# A strand and a helix against chloramphenicol acetyltransferase

The surface covered on this chloramphenicol acetyltransferase from Desulfovibrionaceae consists of an exposed strand edge, its flanking loops and a neighbouring, largely hydrophobic patch. An 80-residue minibinder lays its third strand along the edge and its helix across the patch. All structures and outcomes here are predictions from a structural model, plausible but untested by experiment.

Target sequence: MKTLDLHDWPRKSLYDYFRTLPSPHFSLTADVDVTALITKAKPRGIAPFSAVLYAVMRAANRIPEFRQRLDGPDVVEFDTVHPAPTVPIDGDRFAFCYFDYADRWPDFDHACARAIETGKQQTELKDDAAHRLDLVFTTCLPWLHFTSMHHPVQGPDDSFPRVAWGKFTEQNGRWTMPVNLQVHHALADGLHAGRFYQYMQETLDGFE

Starting binder: RKITIYVRVRKRRDADGDVVYTIKIVVRVSDGDDDDDDDKKSRIFVFQITMKTDDDDDDDVIKVVKFFFKFLLHFLFRFS

Modelled complex:
């Protein structure tokens, strides 16, 4: 983790402007192709949830602006950011399932499976990582064909990236899903959002 | 502590004839006091989603509302 020197920061004027706004977040929704995942990887035993989450987290870790957070008057940048997906637990309750990002797919897949199993064993809704800034929050809505989304935020200083993905749908042999990305505009702009979708697509296409 | 929840559901059809729902959920959290005509210390959380359904299927709307109501309760615990 490092604290950015804001004096010579190329984004300083954009940062200052967006820090004055009461709602400085922007949200994009775009379709992502999952044909390789569904038709090739899934039949080989790759779990789609883990694969999509890996694609999200790998993309986020390749974008420095998605590893940056507001911390009071400072901007900090983490070396690595970690997944915080929601996991259903007993009854109608959910838990945040935090685990360490691993850059290699087999290690990520293993850590993801272990974290999900641990989260399902929770008897109460707990957030043992409430103090952490190095998280990316994710939500899977596998029954929804959503076209837009705005995630709740704590306030104008909430700088966590938030990602949601929805229902896999087929048309003419092509499988797609909606992917929503919400980020703080003081730290990121459309260029970084575009890179996020490009990097996700590259990872998902790379599954065999 | 008092929690007020507002839910708005708008339904329309798009140019292709698909049913489109926009769901807005607003949660207001006030510090607990029965004499609270004053909302100076209230926090407001907004969720909004737009989604397509096949045809007049209100079950998906109900699932979304139930899911995000429970998700917002978890969110409140994290940021309380």
């Amino acid at each position: 983790m490092k604290t950015l020197d804001l004096h010579d920061w190329p984004r300083k004027s954009l940062y200052d402007y967006f820090r004055t706004l009461p709602s400085p977040h922007f949200s994009l929704t775009a379709d992502v192709d999952v044909t390789a995942l569904i038709t090739k990887a899934k039949p080989r035993g790759i779990a789609p949830f883990s694969a999509v989450l890996y694609a999200v987290m790998r993309a986020a870790n390749r974008i420095p602006e998605f590893r940056q957070r507001l911390d009071g008057p400072d901007v900090v940048e983490f070396d690595t950011v970690h997944p915080a997906p929601t996991v259903p637990i007993d009854g109608d309750r959910f838990a945040f399932c935090y685990f360490d990002y691993a850059d290699r797919w087999p290690d990520f897949d293993h850590a993801c499976a272990r974290a999900i199993e641990t989260g399902k064993q929770q008897t109460e809704l707990k957030d043992d990582a409430a103090h952490r800034l190095d998280l990316v929050f994710t939500t899977c809505l596998p029954w929804l064909h959503f076209t837009s989304m705005h995630h709740p935020v704590q306030g104008p200083d909430d700088s966590f990236p938030r990602v949601a993905w929805g229902k896999f749908t087929e048309q003419n042999g092509r499988w797609t899903m909606p992917v929503n990305l919400q980020v703080h505009h003081a730290l990121a702009d459309g260029l970084h959002a575009g890179r996020f979708y490009q990097y996700m697509q590259e990872t998902l296409d790379g599954f065999e | 502590r008092k929690i007020t929840i507002y839910v708005r559901v708008r339904k329309r059809r798009d140019a292709d004839g698909d049913v489109v729902y926009t769901i807005k959920i607003v949660v207001r959290v006030s510090d607990g006091d029965d004499d609270d005509d004053d909302d100076k210390k209230s926090r407001i959380f907004v969720f909004q989603i737009t989604m397509k359904t096949d045809d007049d299927d209100d079950d998906d709307v109900i699932k979304v509302v139930k899911f995000f109501f429970k998700f917002l309760l978890h969110f409140l615990f994290r940021f309380s």

The binder residues discussed lie between positions 43 and 79, while those numbered 86 or higher belong to the target. Each candidate is made from, and compared with, the baseline: the best design up to that point.

## The strand's end and the helix face

Should K52G be considered a predicted gain-of-binding variant? No, it is predicted to lose a great deal of binding. The binder's K52 makes a backbone hydrogen bond with the target's H145 and rests against H145 and T147. With glycine, the model finds no reliable placement for the binder. Removing the side chain and loosening the backbone may together unsettle the strand pairing.

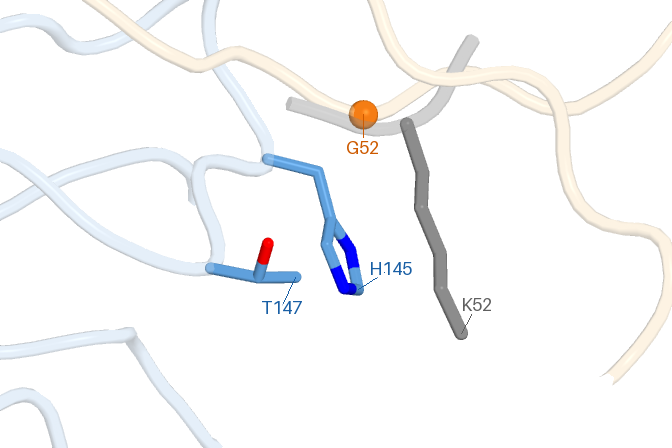
K52G overlaid on the earlier pose near H145 and T147, with the old side chain gray, the new residue orange and target residues blue. Dashes in these pictures mark polar contacts in a single prediction; the text counts only contacts that most of the models share.

How would H74N change the binder's modelled engagement with the target? It leaves engagement about the same. Asparagine at this helix position touches the target's F96 and L125 just as histidine does, so the ring seems dispensable.

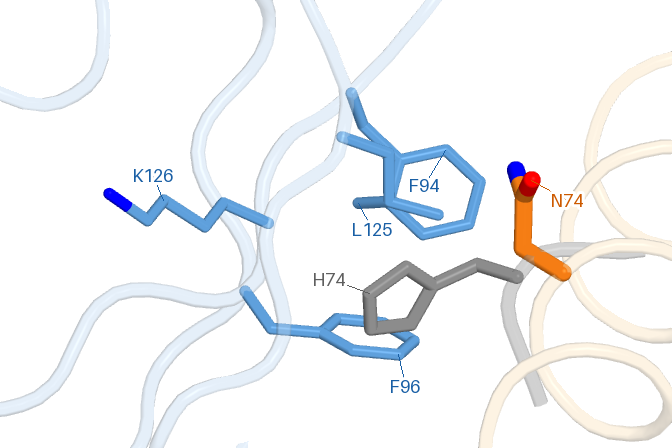
H74N beside the target's F94, F96, L125 and K126.

Compare the F71I variant with the baseline: which is predicted to bind more tightly? Neither; they look equivalent. F71, on the helix, meets the target's T86, F96 and P152, whereas isoleucine leans on F94. One nonpolar contact may compensate for the others.

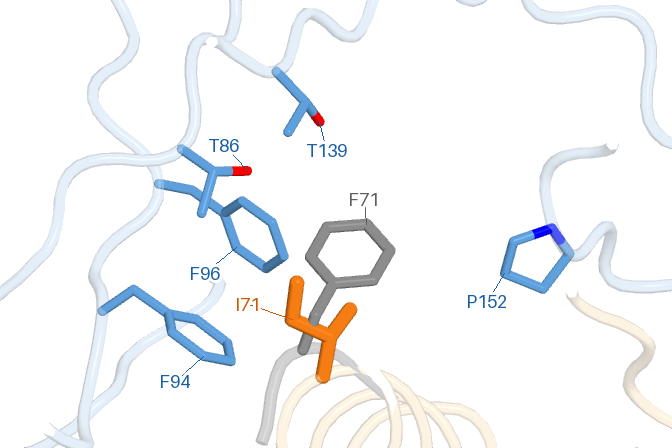
F71I among the target's T86, F94, F96, T139 and P152.

Is F67L expected to gain binding? No, the predicted loss is large. One helical turn earlier, F67 nestles against the target's T139, L141 and W143, and with leucine no dependable pose emerges. Leucine is hydrophobic too, so this site probably needs the size or flat face of the ring.

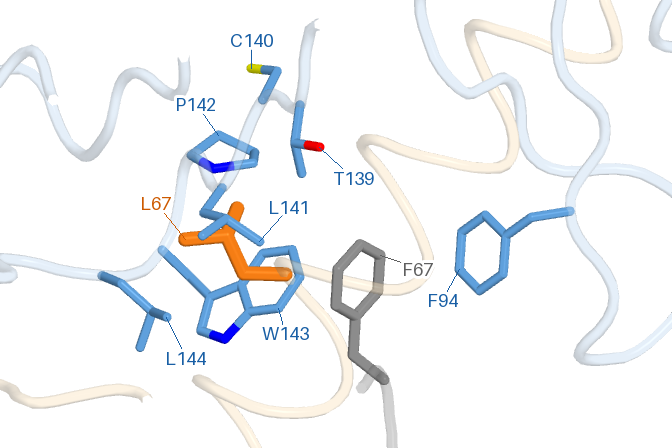
F67L overlaid on the earlier pose, with the target's F94 and T139 through L144.

## Side chains along the strand

What would F47M do to modelled engagement? It strengthens engagement and becomes the baseline. F47 touches the target's M149 and P152, while methionine keeps only P152. The binder's I49 and M51 also lose F146, and F67 loses T139. A flexible side chain might fit more comfortably, but the contacts do not explain the gain.

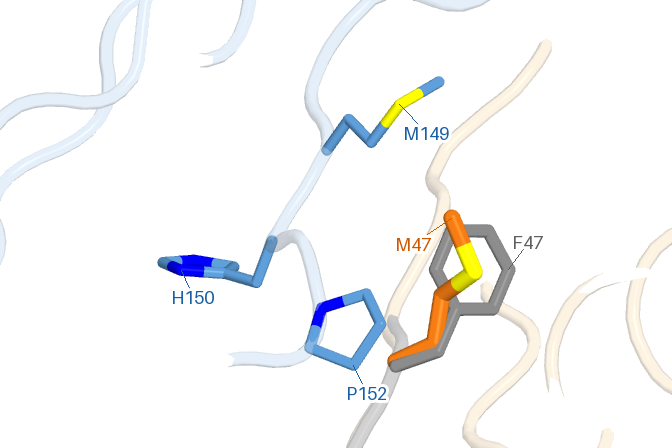
F47M beside the target's M149, H150 and P152.

Which is predicted to bind more tightly, the M51F variant or this new baseline? The M51F variant, which is carried forward. Methionine reaches only the target's L144, but phenylalanine covers both L144 and F146, and the binder's neighbouring I49 picks up the same pair. The ring appears to consolidate a hydrophobic cluster beside the paired strands.

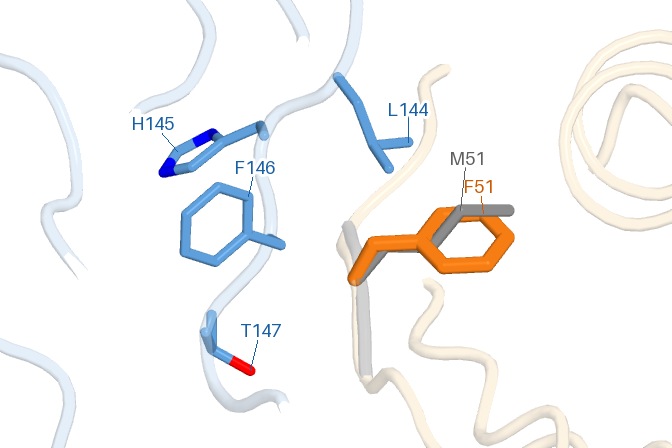
M51F beside the target's L144, H145, F146 and T147.

Should R43Y count as a gain in predicted binding? No, it loses binding. R43 donates a hydrogen bond to the backbone of the target's Q154, a residue that tyrosine only grazes. Elsewhere, the binder's V64 loses W143, and R78 loses its contact with F96 and its hydrogen bond to Y98. Arginine's long, flexible donor probably suits this loop better than a stiff ring.

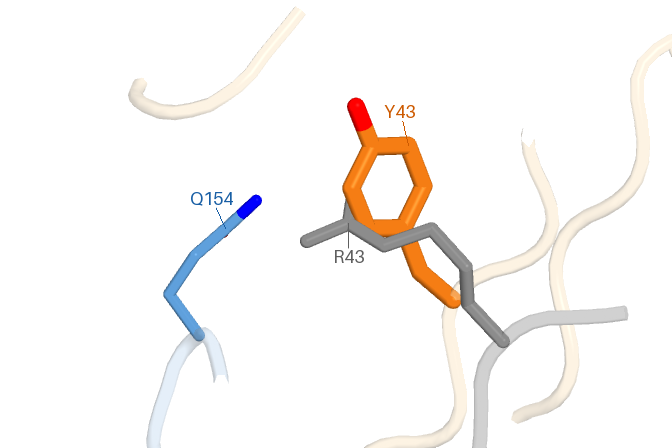
R43Y beside the target's Q154.

## The helix over the aromatic patch

How would H74A alter modelled engagement? It strengthens engagement and joins the baseline. H74 by now touches the target's F94 and F96, and alanine keeps both. The binder's F77 gains D127, while F68, L72 and R78 lose L141, P152 and D127, respectively. Since polar asparagine was neutral in an earlier background, the benefit may come from a small, nonpolar residue that also favors a helix.

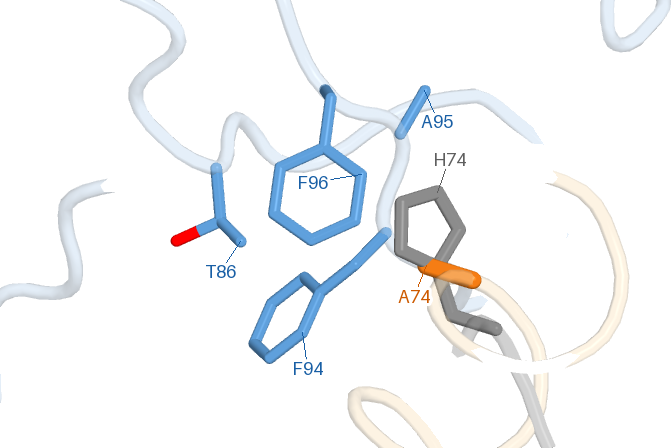
H74A beside the target's T86, F94, A95 and F96.

Between the F71H variant and the baseline, which has the tighter predicted binding? The baseline does. Phenylalanine sits against the target's T86, F96 and P152, but histidine merely brushes T86, F94 and T139. A74 also loses F94, although F68 and R78 gain contacts. Given that isoleucine was tolerated, hydrophobicity seems to matter more here than having a ring.

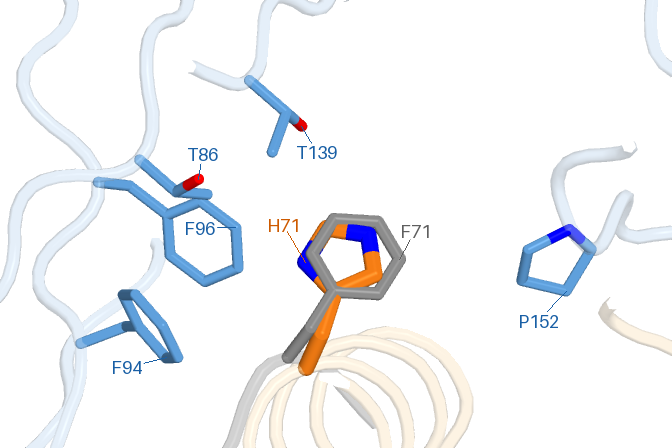
F71H among the target's T86, F94, F96, T139 and P152.

## The strand pairing and the surrounding loops

Is Q48S a gain-of-binding variant in the model? No, predicted binding is neutral. Position 48 pairs with the target's H150 through the backbone, which serine does as well as glutamine. F67 loses T139 and A74 loses F96, at no apparent cost.

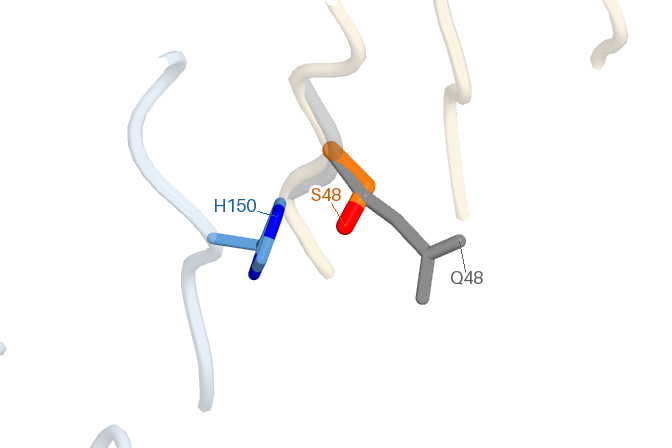
Q48S beside the target's H150.

How would F45Y+D60L change predicted engagement? The pair strengthens it, and both replacements enter the baseline. On the strand, tyrosine keeps phenylalanine's contacts with the target's V153 and Q154. On the helix, D60 hardly reaches W143, whereas leucine lies against W143 and L144. F71 also gains T139, and A74 loses F96. Trading a charge for a nonpolar group beside that hydrophobic loop is a plausible explanation, but neither replacement is tested alone, so neither can take the credit.

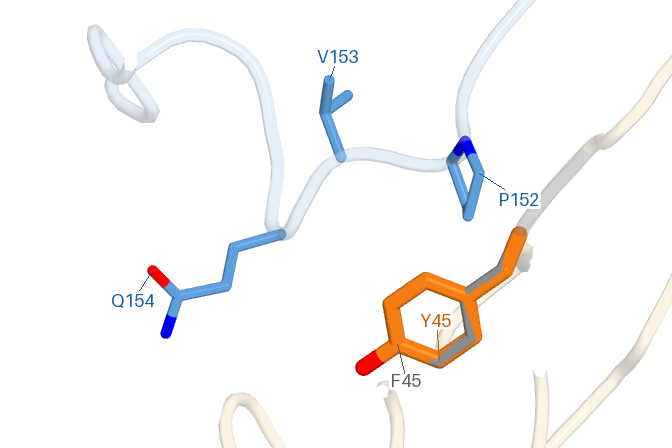
F45Y, one of the paired replacements, beside the target's P152, V153 and Q154.

Compare Q48S with this updated baseline: which is expected to bind more tightly? Neither; they look equivalent. Serine keeps the backbone pairing and now adds a side-chain hydrogen bond to the target's H150. That bond may simply replace one with water, which would bring little net benefit.

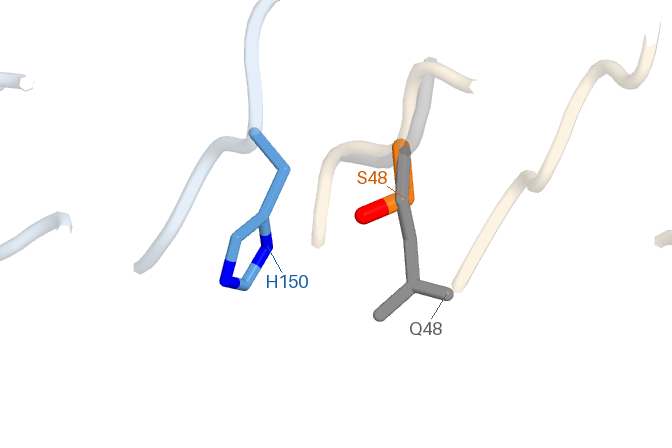
Q48S in the updated binder, beside the target's H150.

Should Y45W be considered a predicted gain? No, it loses binding in the model. Tyrosine rests on the target's V153 and Q154, while tryptophan only skims them and P152. F77 also loses K126 and D127, though F68 gains L141. The double ring may be too bulky to settle against this loop.

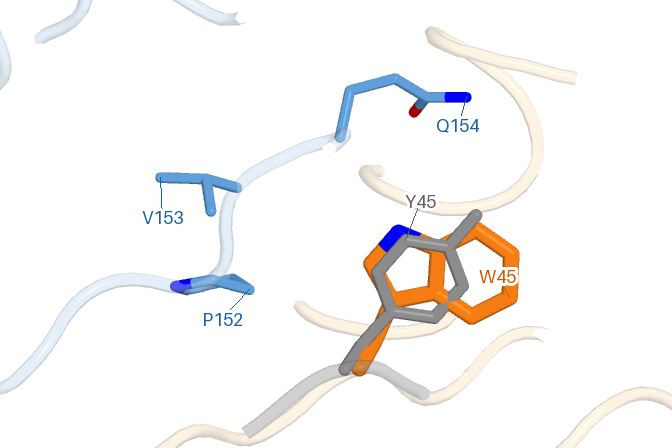
Y45W beside the target's P152, V153 and Q154.

What would F77A do to predicted engagement? It leaves engagement essentially unchanged. F77, near the helix's end, spans the target's L125, K126 and D127. Alanine retains only L125, and the binder's I49 loses L144. A ring lying on charged loop residues probably contributes little.

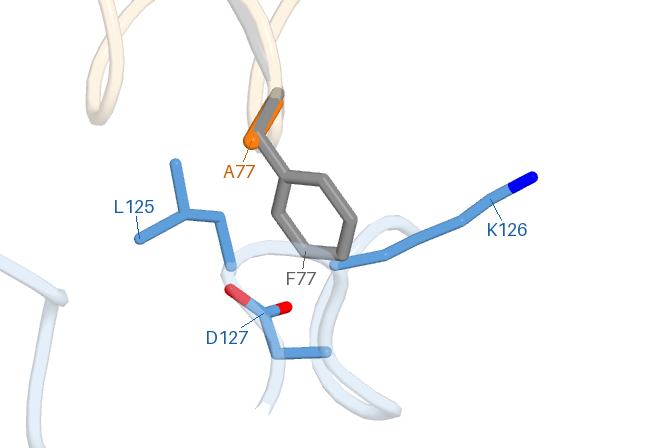
F77A beside the target's L125, K126 and D127.

Which is modelled to bind more tightly, the V46F variant or the baseline? Neither stands out. V46, on the strand, lightly touches the target's H150, H151 and P152, and phenylalanine makes firmer contact with H150. It points away from the hydrophobic face formed by positions 47, 49 and 51, which may be why the added bulk earns nothing.

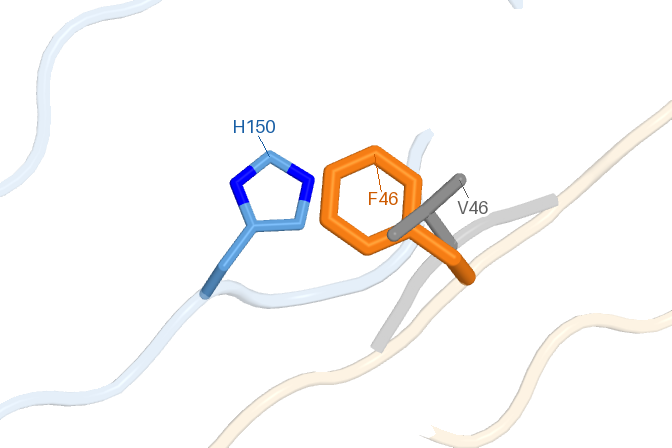
V46F beside the target's H150.

Would I49L be a gain-of-binding variant in the prediction? No, it is neutral. Isoleucine touches the target's L144, F146 and M149, and leucine keeps only M149. The contacts alone do not explain this tolerance, though the binder's F51 may cover the other two well enough.

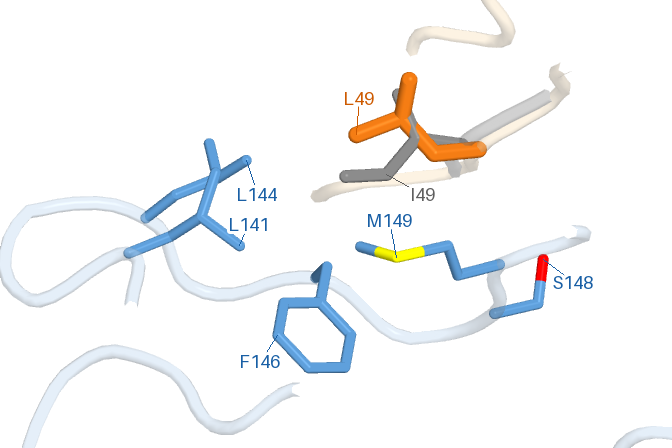
I49L among the target's L141, L144, F146, S148 and M149.

## The whole interface

The best design carries F45Y+F47M+M51F+D60L+H74A. It is predicted to bind far better than the starting binder, and its interface is modelled with confidence.

Final binder: RKITIYVRVRKRRDADGDVVYTIKIVVRVSDGDDDDDDDKKSRIYVMQITFKTDDDDDDLVIKVVKFFFKFLLAFLFRFS

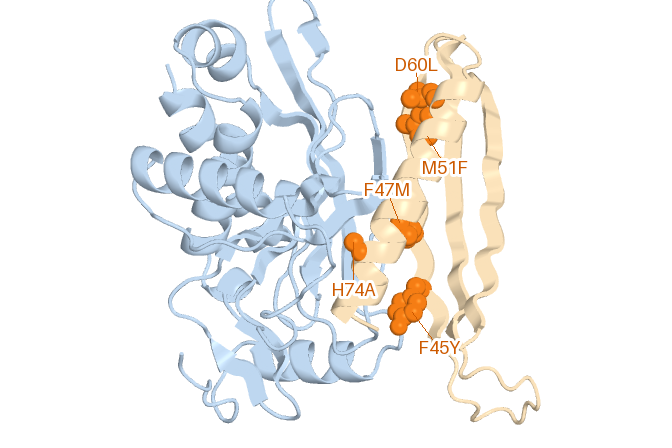
The final complex, with the target pale blue, the binder pale orange and side chains that differ from the start shown as orange spheres.

The predictions favor a binder strand whose positions 48, 50 and 52 pair backbone to backbone with the target's edge from H145 to H150. Along it, they favor lysine over glycine at 52, phenylalanine at 51 against L144 and F146, and methionine at 47 against P152. At the target's Q154 loop, they prefer arginine to tyrosine at 43 and disfavor tryptophan at 45.

On the helix, the model favors phenylalanine at 67 against L141 and W143, a hydrophobic residue at 71, and a small alanine at 74 over F94. Leucine at 67 and histidine at 71 are best avoided. Leucine at 60 and tyrosine at 45 are supported only as a pair. K70 forms a salt bridge with the target's D92, and R78 hydrogen-bonds to Y98 and nearby loop backbone, though neither binder residue is varied. Positions 46, 48, 49 and 77 tolerate the replacements tried, so extra bulk or another hydrogen bond does not by itself promise tighter predicted binding.